# Nanobody replacements against a phosphopantetheine-binding protein

A single tyrosine is the only aromatic residue at this binding site on a phosphopantetheine-binding protein from Micromonosporaceae. Around it lie alanine-rich helices, leucine-bearing loops and several acidic side chains. The binder is a nanobody (VHH), numbered sequentially along its chain. All structures here are computed, and calculation, not measurement, decides whether a change strengthens, weakens or maintains binding.

Target sequence: MSHWIESLFTGLLPEATIAAAVADYPAYRDVDLAELGLESLATMQIAIRMTELFNYEIDYEAFTIGALQTLGGIERQLGLALTEV

Starting nanobody: QVQLQESGGGLVQAGGSLRLSCKASGIILSNYIVTWYRQAPGKERELVALIYRSGLVYTVDSVKGRFTISRDNVQNTVYLEMNNLKPEDTAVYYCNAERSSGSPDYWGQGTQVTVSS

In silico complex, binder last:
């Protein structure tokens, strides 16, 4: 069973970083994903995975790349999808 | 040609200390995420600690408070300071340098750490 960080970031962040972020999320939540090893072009792949894996609905009028700069930002975007029952 | 060379391993009694070094040539380590792994006989390689380009560090719980990762940008070297060593820390220790997932990463050949009781 994959953690949401593993599901979104496998192949896009270093495996050691994924493991560390799952294990110590508070330390990683607000760190810029580029610092963690995310290539700038991978941001669109993350958005696509969010829609495909978590039923995330992109509002293109309100969407900004800045919302996806940190794990905390992505968690907030996914919160509606992850909290739906 | 990129080369990572670990050094500083050896035999030490439990409670002792060692400092491992990972010296690089062909790349500048401060542009990389540098990770120490270890592998004991018969076990999978496991993460020990890592340092990001900004200097942010992470250390796994099993060694937290005993091991410290650091970087010297002038010497192009990353260190693993190991204190209060236990027999369970016996392993070959490897350093890895990686810019991002999907980019080539680089590995050292490893240095043996043996902790006797």
């Amino acid at each position: 069973m994959s953690h949401w960080i593993e599901s979104l970031f496998t192949g896009l962040l270093p495996e050691a970083t994924i493991a560390a972020a799952v294990a110590d999320y508070p330390a990683y939540r607000d760190v810029d994903l580029a610092e963690l090893g995310l290539e700038s072009l991978a941001t669109m792949q993350i958005a696509i995975r969010m829609t495909e894996l978590f039923n995330y609905e992109i509002d293109y009028e309100a969407f900004t790349i800045g919302a996806l700069q940190t794990l905390g930002g992505i968690e907030r975007q996914l919160g509606l999808a992850l909290t739906e029952v | 040609q990129v080369q990572l060379q670990e050094s500083g391993g050896g035999l030490v009694q439990a409670g002792g200390s060692l400092r491992l070094s990972c010296k690089a040539s062909g790349i500048i380590l401060s542009n990389y995420i540098v990770t120490w792994y270890r592998q004991a006989p018969g076990k999978e390689r496991e993460l020990v600690a890592l340092i990001y380009r900004s200097g942010l560090v992470y250390t796994v719980d099993s060694v937290k408070g005993r091991f410290t990762i650091s970087r010297d940008n002038v010497q192009n070297t990353v260190y693993l300071e190991m204190n209060n060593l236990k027999p369970e820390d016996t392993a070959v220790y490897y350093c890895n340098a990686e810019r991002s997932s999907g980019s080539p990463d680089y590995w050292g050949q490893g240095t043996q750490v043996t902790v006797s009781s």

In the starting model, the nanobody's CDR2 meets the target's Tyr28, Glu35 and the helix running from Ala16 toward Asp24. CDR3 lies against the target loops around Gly11 to Pro14 and Gly37 to Glu39, while framework Leu47 touches the target's Ala16. Each mutant is built on and compared with the baseline, meaning the best design so far.

## 1. Ser54Asp

Ser54Asp, in CDR2, gives a far poorer predicted binder. The baseline serine hydrogen-bonds to the target's Glu35 through its side chain and backbone, whereas the mutant has no reliable modelled pose. Aspartate would put one carboxylate beside another, so charge repulsion is a likely cause.

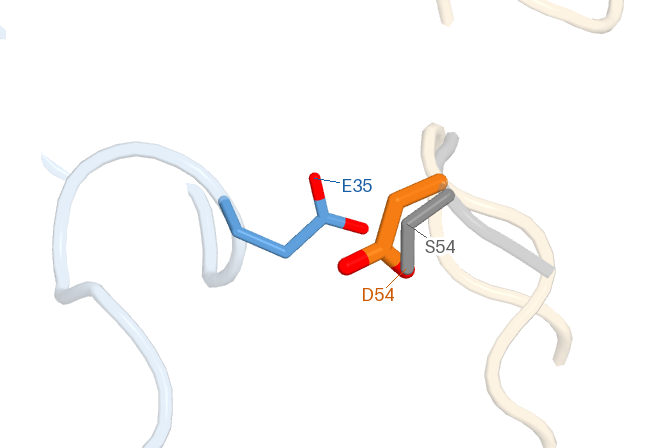
Ser54Asp is overlaid on the baseline pose near Glu35, with the old side chain gray, the new one orange and the target's residues blue. The close-ups each come from a single predicted structure, whose polar contacts are dashed; a bond that most other predictions lack is treated as absent in the text.

## 2. Tyr52Arg and Tyr58Leu

Together, the CDR2 replacements Tyr52Arg and Tyr58Leu rank far lower. In the baseline, Tyr52 hydrogen-bonds to the target's Thr17 and Tyr28 and rests against them and Leu36, while Tyr58 covers Ala20, Ala23, Asp24 and Tyr28. The mutant cannot be placed with confidence. Removing these rings probably strips away much of the close fit, but the loss cannot be divided between the replacements.

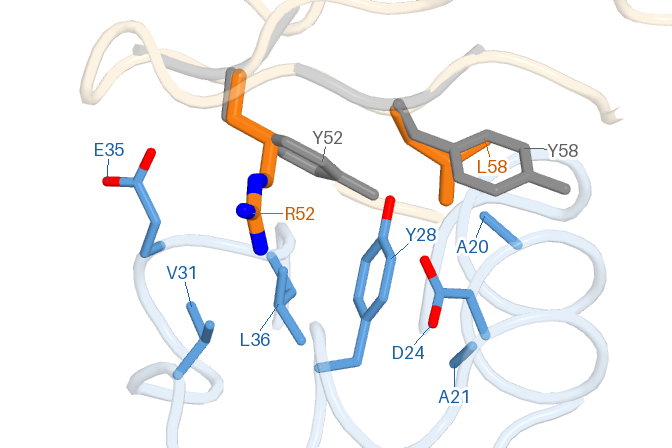
Tyr52Arg and Tyr58Leu are overlaid on the baseline pose, with target residues including Ala20, Asp24, Tyr28, Glu35 and Leu36.

## 3. Ile33Tyr

With Ile33Tyr in CDR1, the nanobody is a much poorer predicted binder. The isoleucine only grazes the target's Pro14, Glu35, Leu36 and Gly37, and no dependable pose emerges with tyrosine. Light contact need not mean spare room, and the larger ring may crowd the target or the neighbouring nanobody loops.

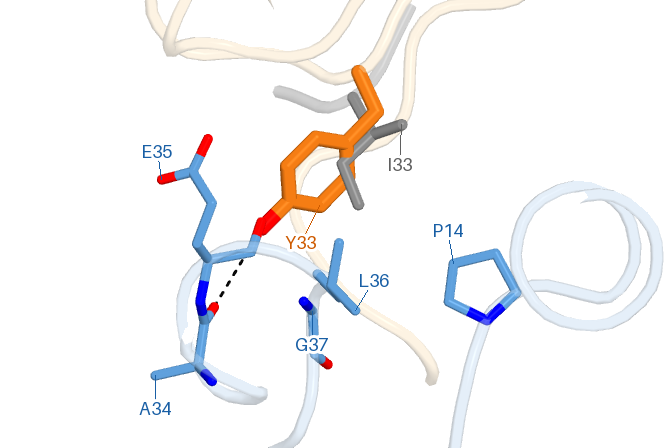
Ile33Tyr is shown with the target's Pro14, Ala34, Glu35, Leu36 and Gly37.

## 4. Tyr52Gly

Tyr52Gly ranks far below the baseline. Glycine removes the whole CDR2 side chain that hydrogen-bonds to the target's Thr17 and Tyr28 and packs against Leu36, and the binding orientation becomes uncertain. An empty space and a more flexible loop could each contribute.

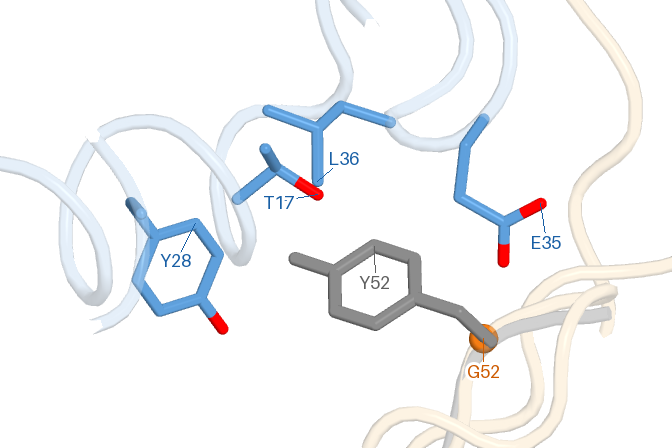
Tyr52Gly is overlaid on the baseline pose beside the target's Thr17, Tyr28, Glu35 and Leu36.

## 5. Ser101Pro

The CDR3 mutant Ser101Pro is a poorer predicted binder. The serine hydrogen-bonds to the backbone of the target's Gly11 and nestles against Leu12, Leu13 and Pro14. With proline, the complex has no trustworthy arrangement. Proline restricts backbone shape and lacks an amide hydrogen, which may prevent CDR3 from fitting against the target's loops.

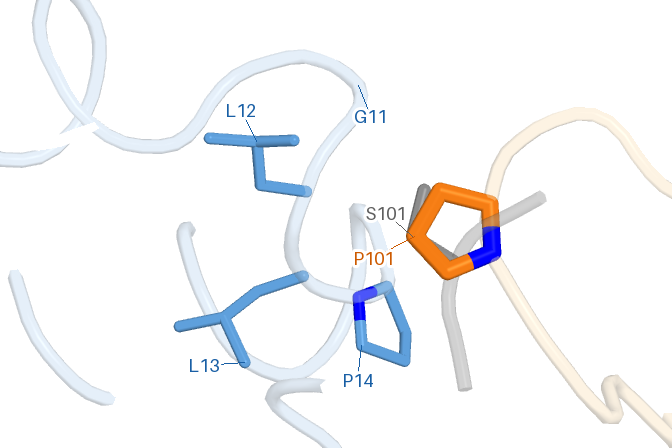
Ser101Pro is shown with the target's Gly11, Leu12, Leu13 and Pro14.

## 6. Arg53Asn and Tyr58Leu

Combining Arg53Asn with Tyr58Leu in CDR2 makes a far poorer predicted binder. Baseline Arg53 hydrogen-bonds to the backbone of the target's Ala34 and Glu35, and its own backbone also bonds to Glu35. Asparagine is shorter and uncharged, while leucine offers less surface than Tyr58 to the target's Ala20 and Tyr28. The pose is unresolved, and either replacement or both could be responsible.

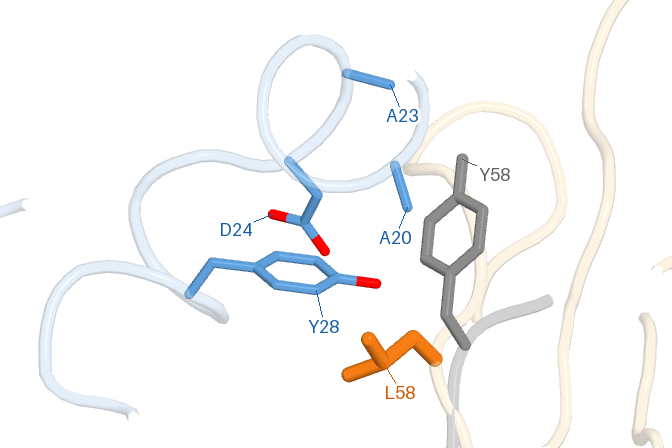
Tyr58Leu is shown with the target's Ala20, Ala23, Asp24 and Tyr28.

## 7. Ser101Asp

Ser101Asp ranks lower than the baseline. The serine's CDR3 position against the target's Gly11 to Pro14 is lined by nonpolar side chains and backbone, with Glu39 nearby. A carboxylate would plausibly be costly to bury there, although the mutant yields no firm pose in which to check this.

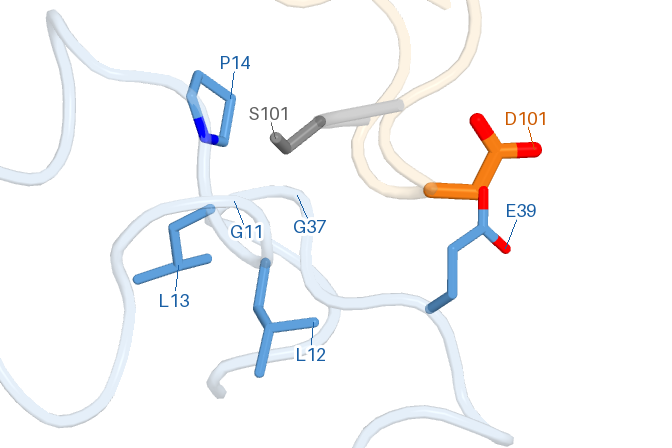
Ser101Asp is overlaid on the baseline pose beside the target's Gly11 to Pro14, Gly37 and Glu39.

## 8. Tyr58Met

On its own, Tyr58Met in CDR2 ranks far lower. The tyrosine spreads across the target's Ala20, Ala23, Asp24 and Tyr28, but the methionine mutant does not settle into a credible pose. Methionine is hydrophobic yet narrow and flexible, which suggests that this patch needs the breadth of a ring.

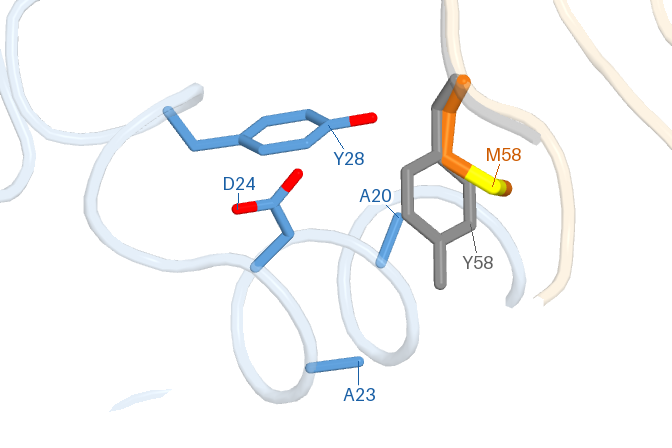
Tyr58Met is shown with the target's Ala20, Ala23, Asp24 and Tyr28.

## 9. Tyr58Arg

A much poorer predicted binder results from Tyr58Arg. Arginine could in principle pair with the target's Asp24, but no convincing complex is modelled. The rest of the surface under Tyr58 consists of alanines and the target's Tyr28, so a flexible, charged chain is probably a poor substitute for the ring.

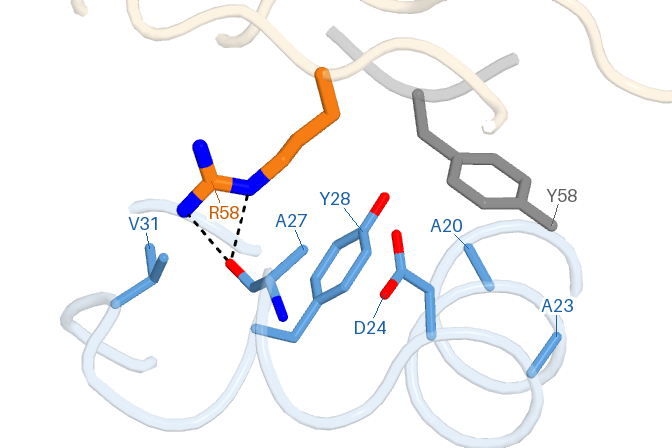
Tyr58Arg is shown with the target's Ala20, Ala23, Asp24, Ala27, Tyr28 and Val31.

## 10. Leu50Phe

Leu50Phe, in CDR2, ranks far beneath the baseline. The leucine rests on the target's Ala16, and with phenylalanine the docking is uncertain. Both side chains are nonpolar, so size and shape are the likelier problem: a rigid ring may hold the target helix away. The starting design remains the baseline.

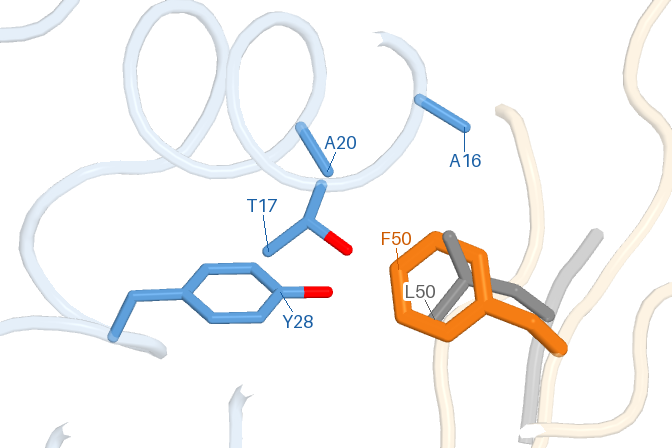
Leu50Phe is shown with the target's Ala16, Thr17, Ala20 and Tyr28.

## 11. Gly102Trp

Gly102Trp, in CDR3, produces a better predicted binder. The glycine has no lasting contact with the target. Tryptophan packs against the target's Leu12, Glu39, Leu41 and Ala42 and hydrogen-bonds to the backbone of Gly11, while the nanobody's Ser101 gains a hydrogen bond to the backbone of Leu12.

The indole seems well suited to this previously underused patch, offering a broad nonpolar face along with a hydrogen-bond donor. Trp102 is carried into the new baseline.

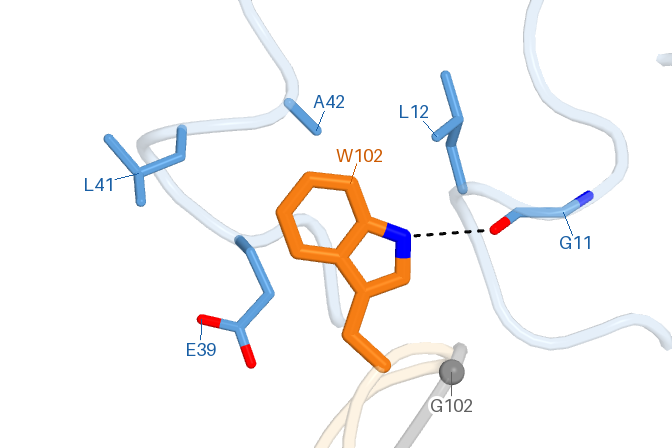
Gly102Trp is shown with the target's Gly11, Leu12, Glu39, Leu41 and Ala42.

## 12. Tyr52Gly with Trp102 in place

Repeated on the new baseline, Tyr52Gly ranks far lower. The side chain that meets the target's Thr17, Tyr28 and Leu36 is gone, and again the pose cannot be pinned down. The added CDR3 contacts apparently cannot make up for this gap in CDR2.

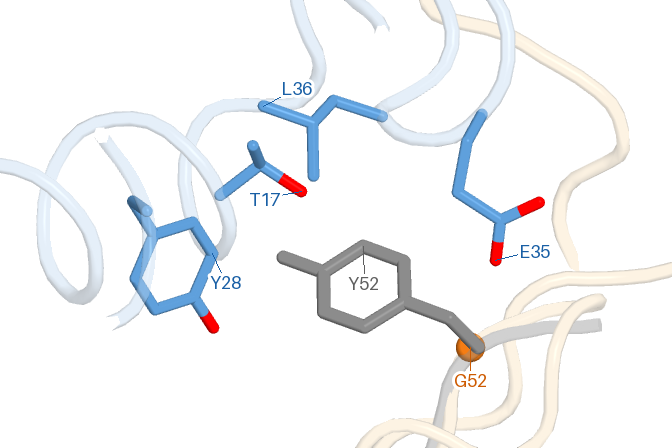
Tyr52Gly is overlaid on the baseline pose, with the target's Thr17, Tyr28, Glu35 and Leu36 drawn.

## 13. Tyr52Phe

Tyr52Phe is a far poorer predicted binder than the baseline. Phenylalanine still packs on the target's Thr17, Tyr28 and Leu36, but without the hydroxyl, the hydrogen bonds to Thr17 and Tyr28 disappear. Elsewhere, the nanobody's Arg53 gains packing and a salt bridge with Glu35, Leu56 reaches Tyr28, and Tyr58 loses touch with Asp24.

Because the ring's packing survives, the hydroxyl appears essential, perhaps by satisfying polar target groups that the ring covers. Tyr52 stays.

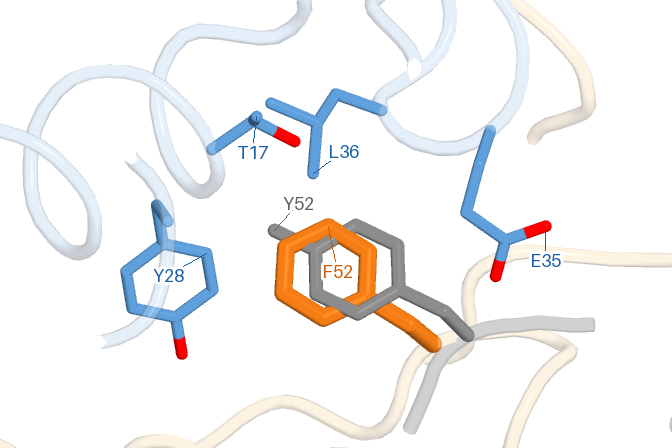
Tyr52Phe is shown with the target's Thr17, Tyr28, Glu35 and Leu36.

## 14. Ser54Arg

The CDR2 replacement Ser54Arg ranks higher. Arginine keeps the backbone hydrogen bond to the target's Glu35 and trades the serine's side-chain bond for packing against that glutamate. The nanobody's Arg53 forms a salt bridge with Glu35, Tyr52 now touches Glu35 as well, and Leu56 packs on the target's Tyr28.

Arg54 makes no modelled salt bridge itself. Still, the contrast with aspartate suggests that positive charge suits this acidic spot. Arg54 joins Trp102 in the baseline.

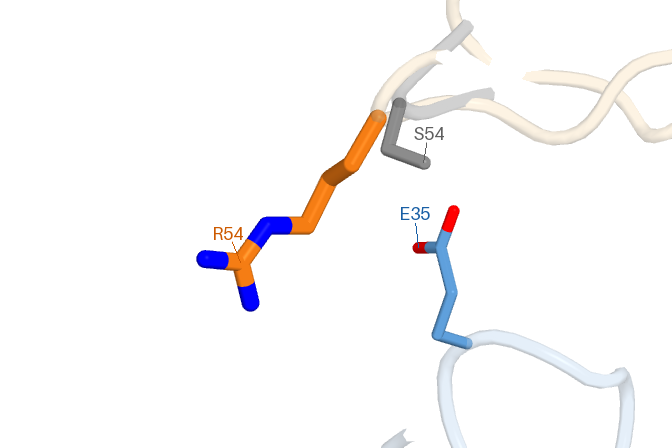
Ser54Arg is shown with the target's Glu35.

## 15. Leu50Ile and Ser101Ala

Leu50Ile in CDR2 and Ser101Ala in CDR3 together give a better predicted binder. Isoleucine keeps the leucine's contact with the target's Ala16 at the same size. Alanine gives up the serine's hydrogen bonds to the backbone of Gly11 and Leu12, but packs on Leu12, Leu13 and Pro14 and forms a backbone-to-backbone hydrogen bond with the target's Gly37.

A small, neutral residue may suit this nonpolar nook, and unlike proline, alanine retains its amide hydrogen. Neither replacement is tested alone, so the credit belongs to the pair, and both enter the baseline.

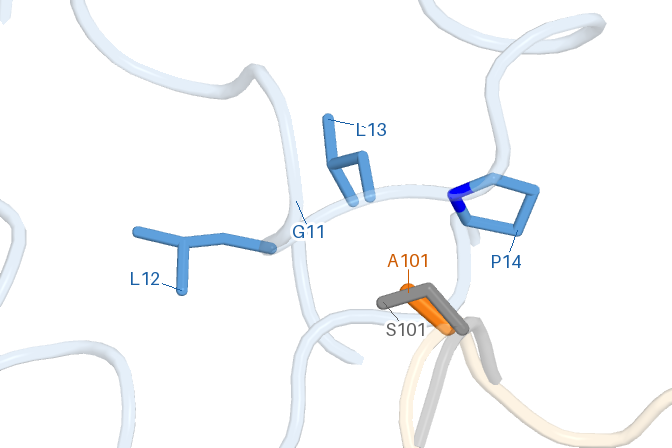
Ser101Ala is shown with the target's Gly11, Leu12, Leu13 and Pro14.

## 16. Arg99Ser

Arg99Ser, in CDR3, ranks about level with the baseline. Arginine and serine alike merely brush the target's Gly37, so this side chain probably contributes little to the interface. The baseline keeps Arg99.

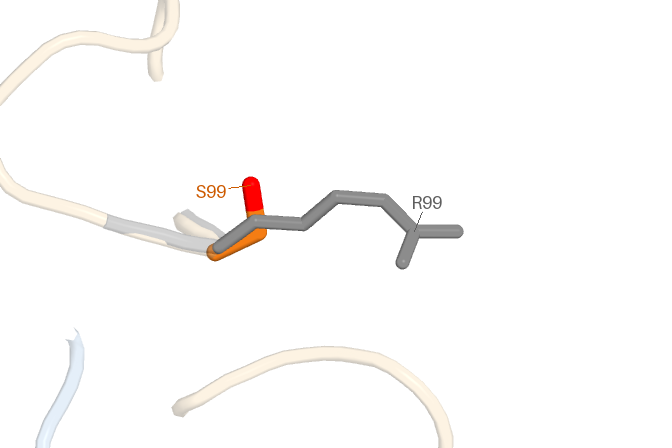
Arg99Ser is shown with no target residue close enough to draw.

## 17. Tyr58Leu

Tyr58Leu alone makes a poorer predicted binder. Leucine keeps contact with the target's Ala20 and Tyr28 but no longer reaches Ala23 or Asp24. The nanobody's Leu56 picks up Val31, while Leu47 loses Ala16 and Arg53 loses its salt bridge with Glu35. The smaller side chain covers less of the helix and seems to shift the wider interface, so Tyr58 stays.

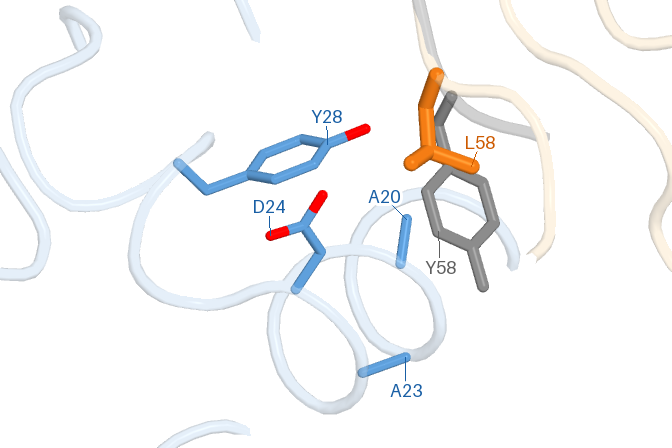
Tyr58Leu is shown beside the target's Ala20, Ala23, Asp24 and Tyr28.

## What the target favors

The best design carries Leu50Ile, Ser54Arg, Ser101Ala and Gly102Trp. It is a far better predicted binder than the starting nanobody, and its interface is modelled with confidence.

Final nanobody: QVQLQESGGGLVQAGGSLRLSCKASGIILSNYIVTWYRQAPGKERELVAIIYRRGLVYTVDSVKGRFTISRDNVQNTVYLEMNNLKPEDTAVYYCNAERSAWSPDYWGQGTQVTVSS

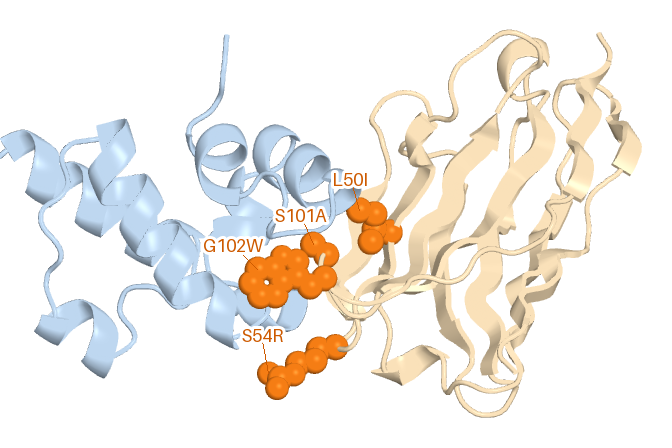
The whole final complex is shown with the target pale blue, the nanobody pale orange and side chains that differ from the start as orange spheres.

In CDR2, the predictions favor tyrosine at nanobody position 52, where the hydroxyl bonds to the target's Thr17 and Tyr28, and at 58, where the ring spans Ala20 to Tyr28. They also favor arginines at 53 and 54 around the target's Glu35, although position 53 is never varied alone. A medium-sized aliphatic residue suits position 50, against Ala16.

In CDR3, they favor a small, neutral residue at 101 and tryptophan at 102, which covers the target's Leu12, Leu41 and Ala42. Position 99 tolerates serine. Glu98 and Ser100 contact the target's Pro14 and Glu39 respectively, but their importance is untested.

The predictions argue against aspartate at 54 or 101, proline at 101, bulky rings at 33 or 50, and giving up either the hydroxyl of Tyr52 or the ring of Tyr58.